# Nanobody edits against a UPF0147 family protein

The nanobody covers a mostly helical surface of a UPF0147 family protein from Candidatus Naiadarchaeales, along with an adjoining loop. Nonpolar side chains lie there among asparagines, serines and glutamates.

Target sequence: MAAKIKVNLINPKVNEIINSLSELIYDQNATQIIRNGALKITNALSNGNGSIEKRKNIALQVLEEMVSDNNLDMRTRTILFSTITLVESLSAE

Starting nanobody: QVQLVESGGGLVQAGGSLRLSCAASGFTVSRYLMYWYRQAPGKEREWVAAIIVFIDITEYADSVKGRFTISRDNAKNTVYLQMNSLKPEDTAVYYCYVYLGREYWGQGTQVTVSA

A model of the two together, with the target as the first chain:
Amino acid sequence: MAAKIKVNLINPKVNEIINSLSELIYDQNATQIIRNGALKITNALSNGNGSIEKRKNIALQVLEEMVSDNNLDMRTRTILFSTITLVESLSAE
Amino acid sequence: QVQLVESGGGLVQAGGSLRLSCAASGFTVSRYLMYWYRQAPGKEREWVAAIIVFIDITEYADSVKGRFTISRDNAKNTVYLQMNSLKPEDTAVYYCYVYLGREYWGQGTQVTVSA
């Protein structure tokens, strides 16, 4: 039996991460790279098969790609770094 | 100020249907995760359904999957729970919930399903 976490959406940390990503998605100055990354992370944390560790690693990889974008303003950079911290704090609890 | 107001509860016979509404104010539902929880007498509050409104991803507790549908009307800033094929075990107070840095709960609406 696969160790899946089908109720990820009730985890308060996951909810907090998704709220931060929504802030990026609805920022009218956000680039398409930022919006697409935020959507990809949201899907990985809410809708994936696999362990929380696997989905966390997918989210972190996407976040690292997003912070490498040279067009980031300071607000977006701050949200992304705080989001990285929240994602790193996720554990198989 | 954030407010959640549930409505649509009532008494229904087993096999029947009800639609619950959660009218939200103080925030825009289309940008967040919205949830339904329920609490039966003498039991812990339990999760029922969730929707990530901005990407239309929904998830359900196993006990209601296939019978309940969470949805939204963004223009009305409202979330719904369509409950079909109701069972006496669905009897509970139903709560709308959102997390916006802290927990916000509605007052709840009573659903009673008679045999």
């Amino acid at each position: 039996m696969a160790a899946k976490i089908k109720v990820n959406l009730i985890n308060p940390k996951v909810n907090e991460i998704i709220n931060s990503l929504s802030e990026l998605i609805y920022d009218q100055n956000a680039t398409q790279i930022i919006r697409n990354g935020a959507l990809k992370i949201t899907n990985a944390l809410s809708n994936g098969n696999g362990s929380i560790e696997k989905r966390k690693n997918i989210a972190l990889q996407v976040l690292e790609e997003m912070v490498s974008d040279n067009n980031l303003d300071m607000r977006t950079r701050t949200i992304l770094f705080s989001t990285i911290t929240l994602v790193e704090s996720l554990s198989a609890e | 100020q954030v407010q959640l107001v549930e409505s649509g509860g009532g008494l229904v016979q087993a096999g029947g249907s009800l639609r619950l509404s959660c009218a939200a104010s103080g925030f825009t539902v289309s940008r967040y995760l919205m949830y339904w929880y329920r609490q039966a007498p003498g039991k812990e509050r339990e999760w029922v359904a969730a929707i990530i409104v901005f990407i239309d991803i929904t998830e359900y507790a196993d006990s209601v999957k296939g019978r309940f549908t969470i949805s939204r009307d963004n223009a009305k800033n409202t979330v719904y729970l369509q409950m079909n094929s109701l069972k006496p075990e669905d009897t509970a107070v139903y709560y709308c919930y959102v997390y916006l840095g802290r927990e916000y709960w509605g007052q709840g609406t009573q659903v009673t399903v008679s045999a």

Residues are numbered sequentially along each chain, not by an antibody scheme. All structures, and all judgments of whether an edit helps or harms binding, are computed rather than measured. Each design is made from the reference, the best sequence so far, and compared with it.

## Design 1: L33F and L100F

It seems that L33F with L100F, placed in the starting nanobody, is strongly unfavorable to predicted binding. Leu33 in CDR1 rests against target Leu9, Asn15 and Ile18, while Leu100 in CDR3 only grazes target Asn19. The variant cannot be placed reliably. A ring may crowd position 33, but either edit could be responsible.

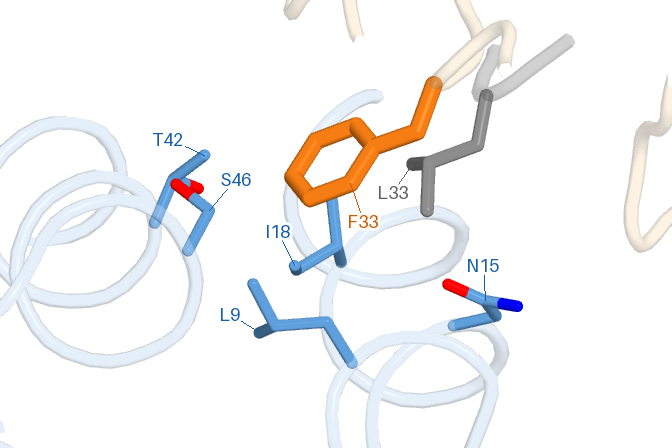
L33F beside target Leu9, Asn15 and Ile18, with the old side chain gray, the new one orange and target residues blue. The close-ups each come from a single predicted structure, whose polar contacts are dashed; some don't hold up in repeat predictions, and the text doesn't count them.

## Design 2: L33Q

If L33Q is made, binding is expected to be much poorer, and no dependable complex emerges. Glutamine is close to leucine in size but ends in a polar amide, which plausibly suits the hydrocarbon of target Leu9 and Ile18 badly.

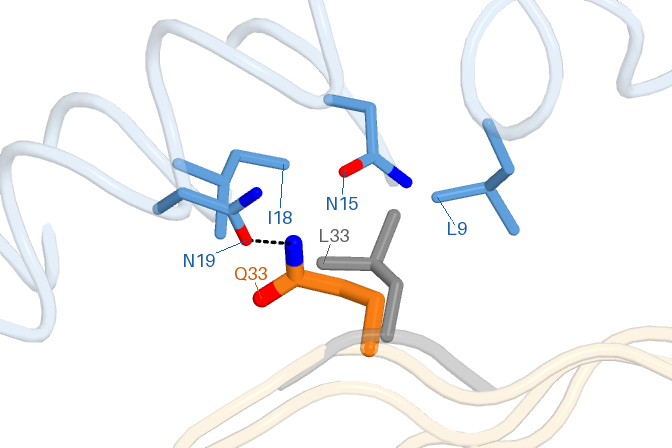
L33Q with target Leu9, Asn15, Ile18 and Asn19.

## Design 3: Y35F and L100I

The Y35F and L100I variant's predicted affinity sinks far below the reference. Tyr35 in CDR1 lies against target Leu9, Ile10 and Asn15, hydrogen-bonding to the Leu9 backbone and to Asn15. Phenylalanine keeps the bulk without the hydroxyl, and isoleucine shifts the branch point at peripheral position 100. The binding mode becomes uncertain, and the two effects cannot be separated.

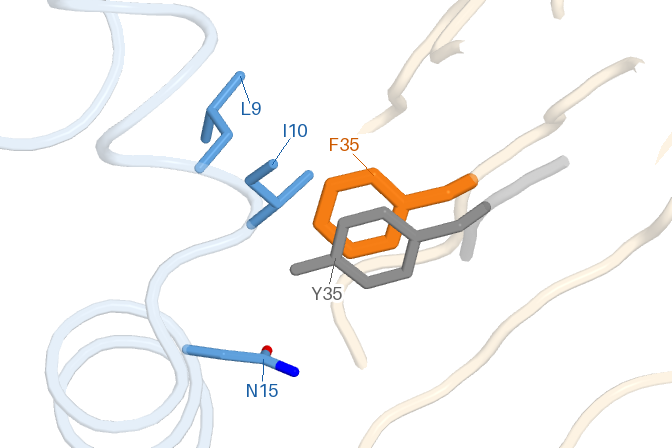
Y35F with target Leu9, Ile10 and Asn15.

## Design 4: Y35V

Relative to the reference, Y35V is predicted to bind better. Valine gives up both of the tyrosine's hydrogen bonds and merely brushes target Asn15, so those bonds appear dispensable once the ring is gone too. Binder Tyr32 gains packing on target Ser22 and Glu23 and a hydrogen bond to Glu23.

Meanwhile, binder Ser30 loses its backbone bond to target Tyr26, and binder Ile52 and Phe54 lose contact with target Thr42 and Ile18, respectively. The smaller side chain may let the nanobody settle differently on the helix. Y35V is carried forward in the new reference.

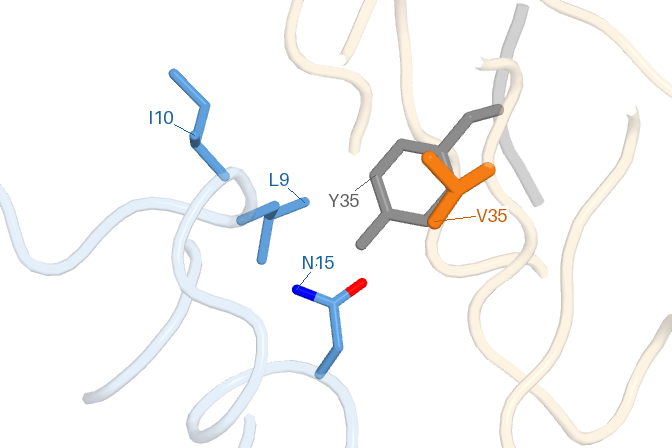
Y35V with target Leu9, Ile10 and Asn15.

## Design 5: R31S and Y99R

Following R31S and Y99R, predicted binding is greatly reduced. Arg31 in CDR1 leans on target Tyr26 and bonds through its backbone to target Ser22. Tyr99 in CDR3 covers target Glu16 and makes a backbone bond to target Asn19. Serine offers little packing surface, and although arginine could in principle pair with Glu16, the model finds no convincing arrangement.

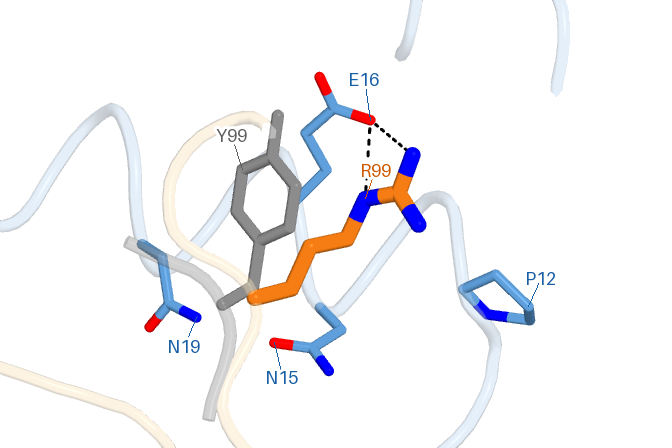
Y99R with target Pro12, Asn15, Glu16 and Asn19.

## Design 6: S30T

It seems that S30T, placed in the reference, is strongly unfavorable to predicted binding. Serine and threonine at this CDR1 position both make only glancing contact with target Tyr26. The contacts do not explain the loss.

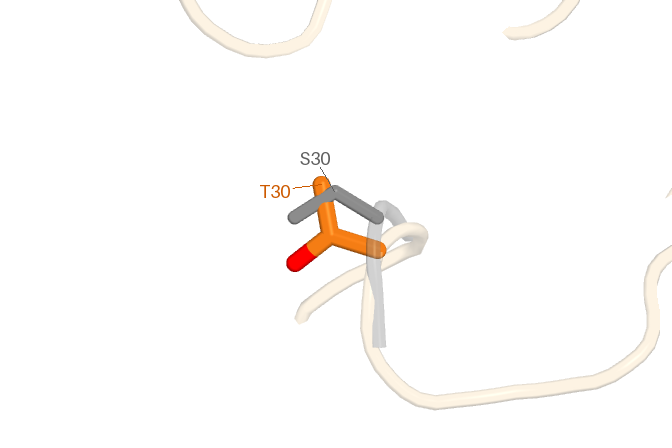
S30T, with no target residue close enough to be drawn.

## Design 7: A50N

If A50N is made, binding is expected to be poorer. Ala50 in CDR2 touches target Leu9, and asparagine keeps that contact while adding a hydrogen bond to the Leu9 backbone. Binder Phe54 regains target Ile18, but binder Glu59 loses its packing on Leu9. The new bond may not repay the cost of fitting a larger, polar group beside the leucine.

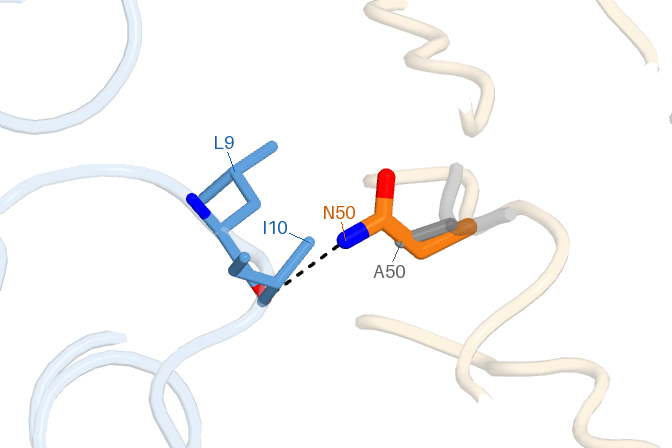
A50N with target Leu9 and Ile10.

## Design 8: F54Q and I57S

The F54Q and I57S variant's computed affinity falls far below the reference. Phe54 in CDR2 spans target Ser22, Ile25, Leu39 and Thr42. Glutamine keeps the first two and bonds to target Asn19, while Ser57 replaces packing on target Asn47 with a hydrogen bond.

Binder Tyr97 gains packing on target Asn15 and binder Tyr99 a bond to target Glu16, but binder Ile52 leaves target Ile18. The added polar contacts apparently cannot make up for the nonpolar packing lost.

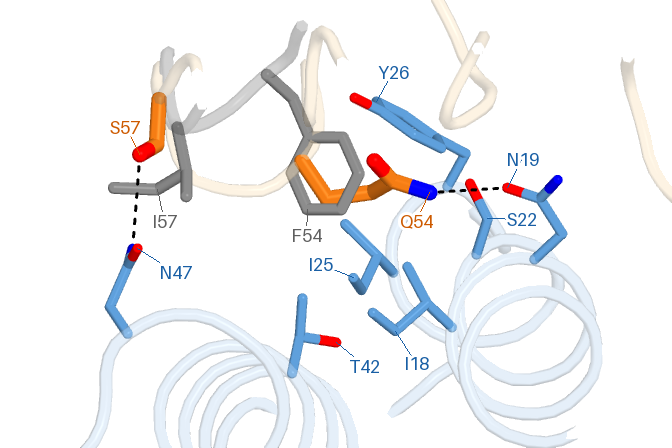
F54Q and I57S with target Asn19, Ser22, Ile25, Thr42 and Asn47.

## Design 9: F54Y and I55L

Relative to the reference, F54Y with I55L is predicted to bind better. Tyr54 keeps the ring against target Ile25, Leu39 and Thr42 and now hydrogen-bonds to target Ser22. Its CDR2 neighbor Ile55 only skims target Leu39, Thr42, Asn43 and Ser46, whereas Leu55 settles onto Thr42. Binder Glu59 also gains a bond to the backbone of target Leu9.

Here a polar contact is added while the nonpolar packing survives, which may explain the gain, though neither edit is tested alone. Both join Y35V in the new reference.

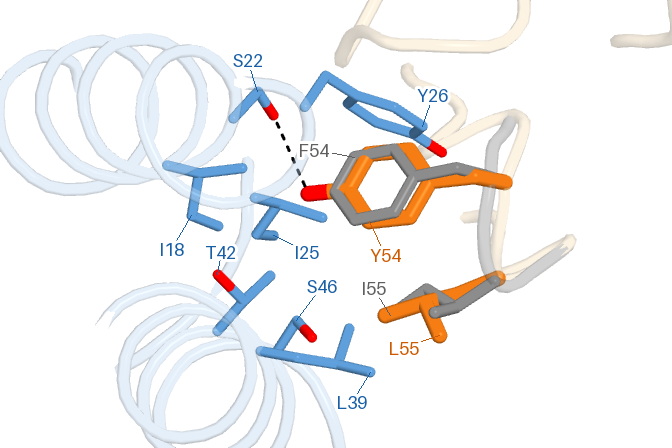
F54Y and I55L with target Ser22, Ile25, Leu39 and Thr42.

## Design 10: R31L and Y99H

Following R31L and Y99H, modelled binding is sharply reduced. Leu31 keeps the arginine's contacts with target Ser22 and Tyr26, and His99 keeps the tyrosine's while adding a hydrogen bond to target Glu16. Binder Ile57 loses target Ser46 and binder Glu59 its bond to target Leu9, although a potentially repulsive approach of binder Glu103 to Glu16 also disappears. These shifts do not clearly account for so large a drop.

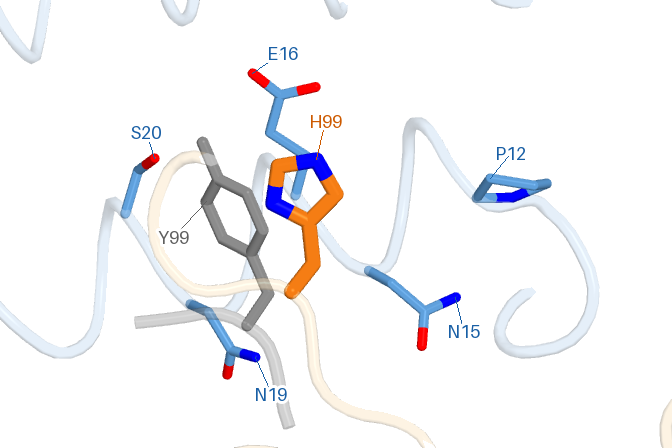
Y99H with target Asn15, Glu16 and Asn19.

## Design 11: R31M

It seems that R31M alone is strongly unfavorable to predicted binding. Methionine preserves both the backbone bond to target Ser22 and the packing on target Tyr26, so the contacts offer no explanation. Arginine's positive charge may matter, perhaps through attraction to the aromatic ring.

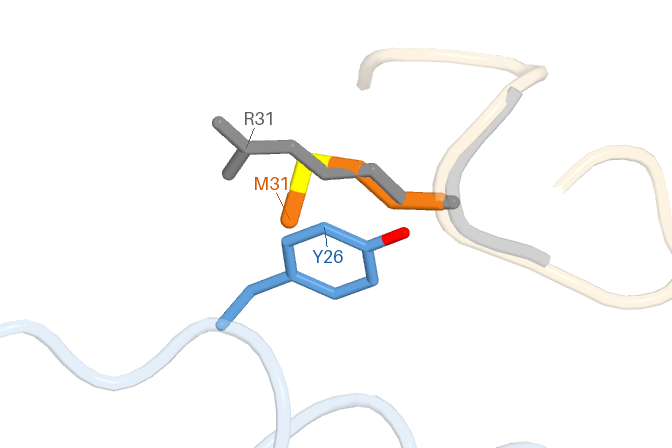
R31M with target Tyr26.

## Design 12: Y32T and E59S

If Y32T and E59S are made, binding is expected to be much poorer. Tyr32 in CDR1 lies across target Asn19, Ser22 and Glu23 and bonds to the last, while Glu59 in CDR2 packs against target Leu9 and bonds to its backbone. Both replacements are shorter and may fall short of those partners. No reliable complex is obtained to show which matters more.

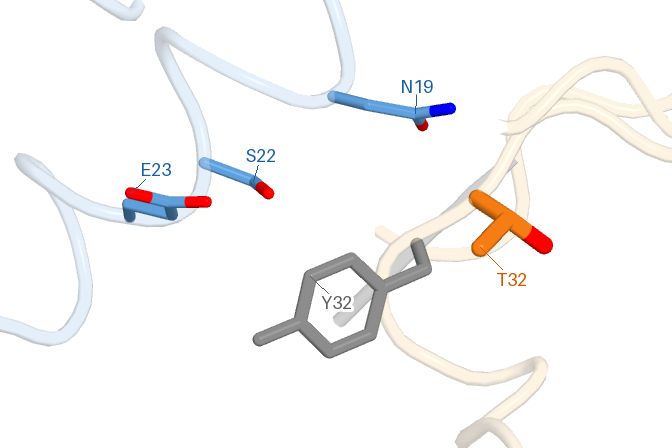
Y32T with target Asn19, Ser22 and Glu23.

## Design 13: Y54G

The Y54G variant's predicted affinity sinks far below the reference, and its placement is unresolved. Glycine removes the side chain that bonds to target Ser22 and covers target Ile25, Leu39 and Thr42, and it may also loosen CDR2. This single edit suggests that Tyr54 is an anchor.

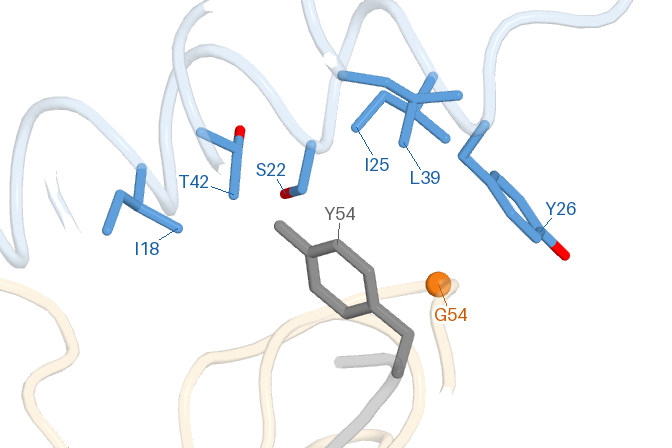
Y54G with target Ser22, Ile25, Leu39 and Thr42.

## Design 14: L33M and Y99G

Relative to the reference, L33M with Y99G is predicted to bind worse. Met33 retains the leucine's packing on target Leu9, Asn15 and Ile18, and both positions keep their backbone bonds to target Asn19, but Gly99 cannot cover target Glu16. Binder Ala50 and Glu59 lose their packing and hydrogen bond, respectively, with Leu9, and binder Tyr54 loses its bond to target Ser22. More flexible residues may hold the loops less precisely.

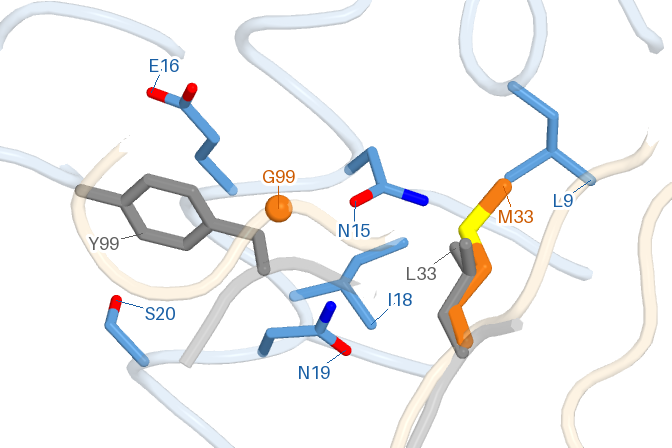
L33M and Y99G with target Leu9, Asn15, Glu16, Ile18 and Asn19.

## Design 15: L33V and I57T

Following L33V and I57T, predicted binding is greatly reduced. Val33 touches target Asn15, Ile18 and Asn19 but no longer reaches target Leu9, and Thr57 scarcely meets target Ser46, on which the isoleucine rests. Binder Ile52 loses Ile18, and binder Tyr54 loses target Leu39 and its bond to target Ser22. The two smaller side chains together seem to leave the interface underfilled.

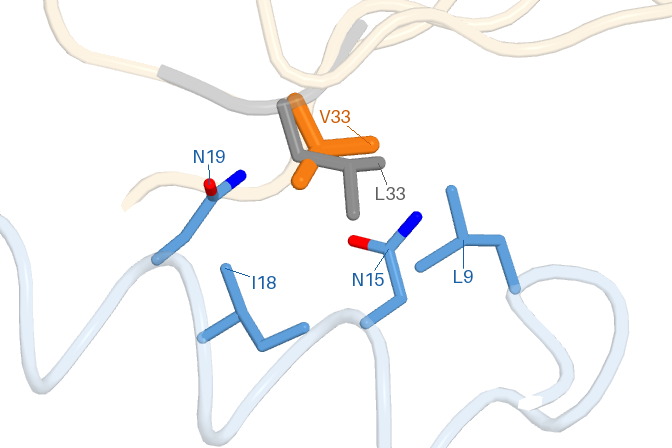
L33V with target Leu9, Asn15, Ile18 and Asn19.

## Design 16: Y32R

It seems that Y32R, placed in the reference, is unfavorable to predicted binding. Arginine forms a salt bridge with target Glu23 and hydrogen bonds to target Ser22 and the Asn19 backbone, but of the tyrosine's packing it keeps only Asn19. Binder Tyr54 trades its Ser22 bond and its contact with target Thr42 for packing on Ser22 and target Tyr26, and binder Ile57 leaves target Ser46. A flat ring may serve this helix better than a complementary charge.

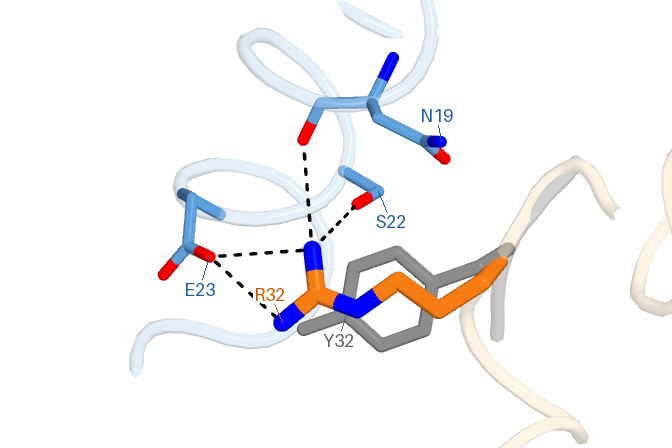
Y32R with target Asn19, Ser22 and Glu23.

## Design 17: R31T and Y54W

If R31T and Y54W are made, binding is expected to be much poorer, with no trustworthy model of the complex. Threonine shortens the side chain that meets target Tyr26, and tryptophan puts a larger ring, without the hydroxyl, near target Ser22, Ile25 and Leu39. Since replacing Arg31 alone is already costly in design 11, the tryptophan cannot be judged separately.

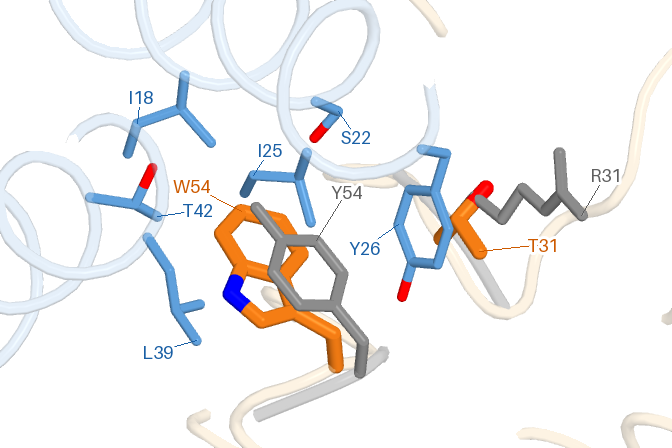
Y54W and R31T laid onto the reference pose, with target Ser22, Ile25, Tyr26, Leu39 and Thr42.

## Design 18: Y97P and Y99F

The Y97P and Y99F variant's computed affinity falls below the reference. Tyr97 in CDR3 grazes target Asn15, whereas proline makes no lasting contact. Phe99 keeps the tyrosine's contacts and extends to target Pro12 and Asn15. Binder Tyr37 gains a bond to the target Ile10 backbone, and binder Leu55 and Leu100 gain target Leu39 and Asn19, respectively.

However, binder Ile52 leaves target Leu9, and binder Tyr54 and Glu59 lose their hydrogen bonds. These losses, or strain from the proline, may outweigh the gains.

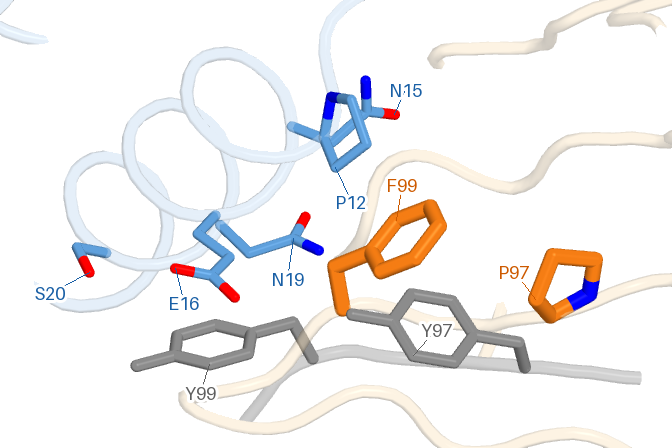
Y99F and Y97P with target Pro12, Asn15, Glu16 and Asn19.

## The final nanobody and its interface

The best overall is design 9, carrying Y35V, F54Y and I55L. It is predicted to bind far better than the starting nanobody, and its interface is modelled with confidence.

Final nanobody: QVQLVESGGGLVQAGGSLRLSCAASGFTVSRYLMVWYRQAPGKEREWVAAIIVYLDITEYADSVKGRFTISRDNAKNTVYLQMNSLKPEDTAVYYCYVYLGREYWGQGTQVTVSA

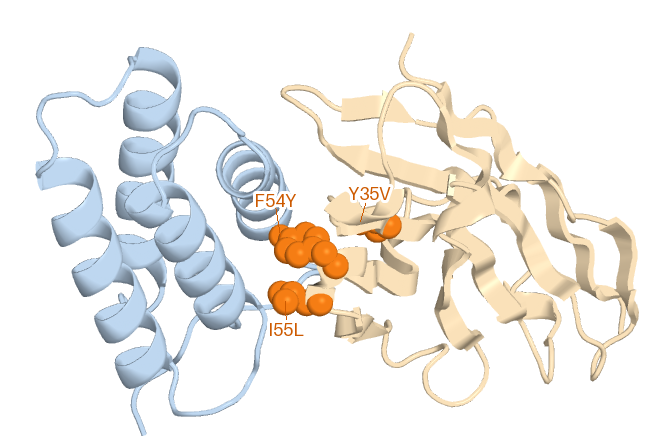
The final complex, with the target pale blue, the binder pale orange and the side chains changed by Y35V, F54Y and I55L as orange spheres.

The predictions favor nonpolar cover for target Leu9, Ile10 and Ile18, supplied by binder Leu33, Trp47, Ala50 and Ile52, with the compact valine preferred to tyrosine at position 35. Over target Ile25, Leu39 and Thr42 they favor Tyr54, which also bonds to target Ser22, accompanied by Leu55. Along the target helix from Glu16 to Tyr26, they favor keeping binder Arg31, Tyr32 and Tyr99, with backbone bonds from positions 31, 33 and 99 to target Ser22 and Asn19.

They disfavor polar replacements at positions 33 and 50, removal of the ring at 32 or 54, loss of Arg31, and even the small change from serine to threonine at 30. Above all, they favor hydrogen bonds that preserve the existing packing over bonds or salt bridges gained at its expense.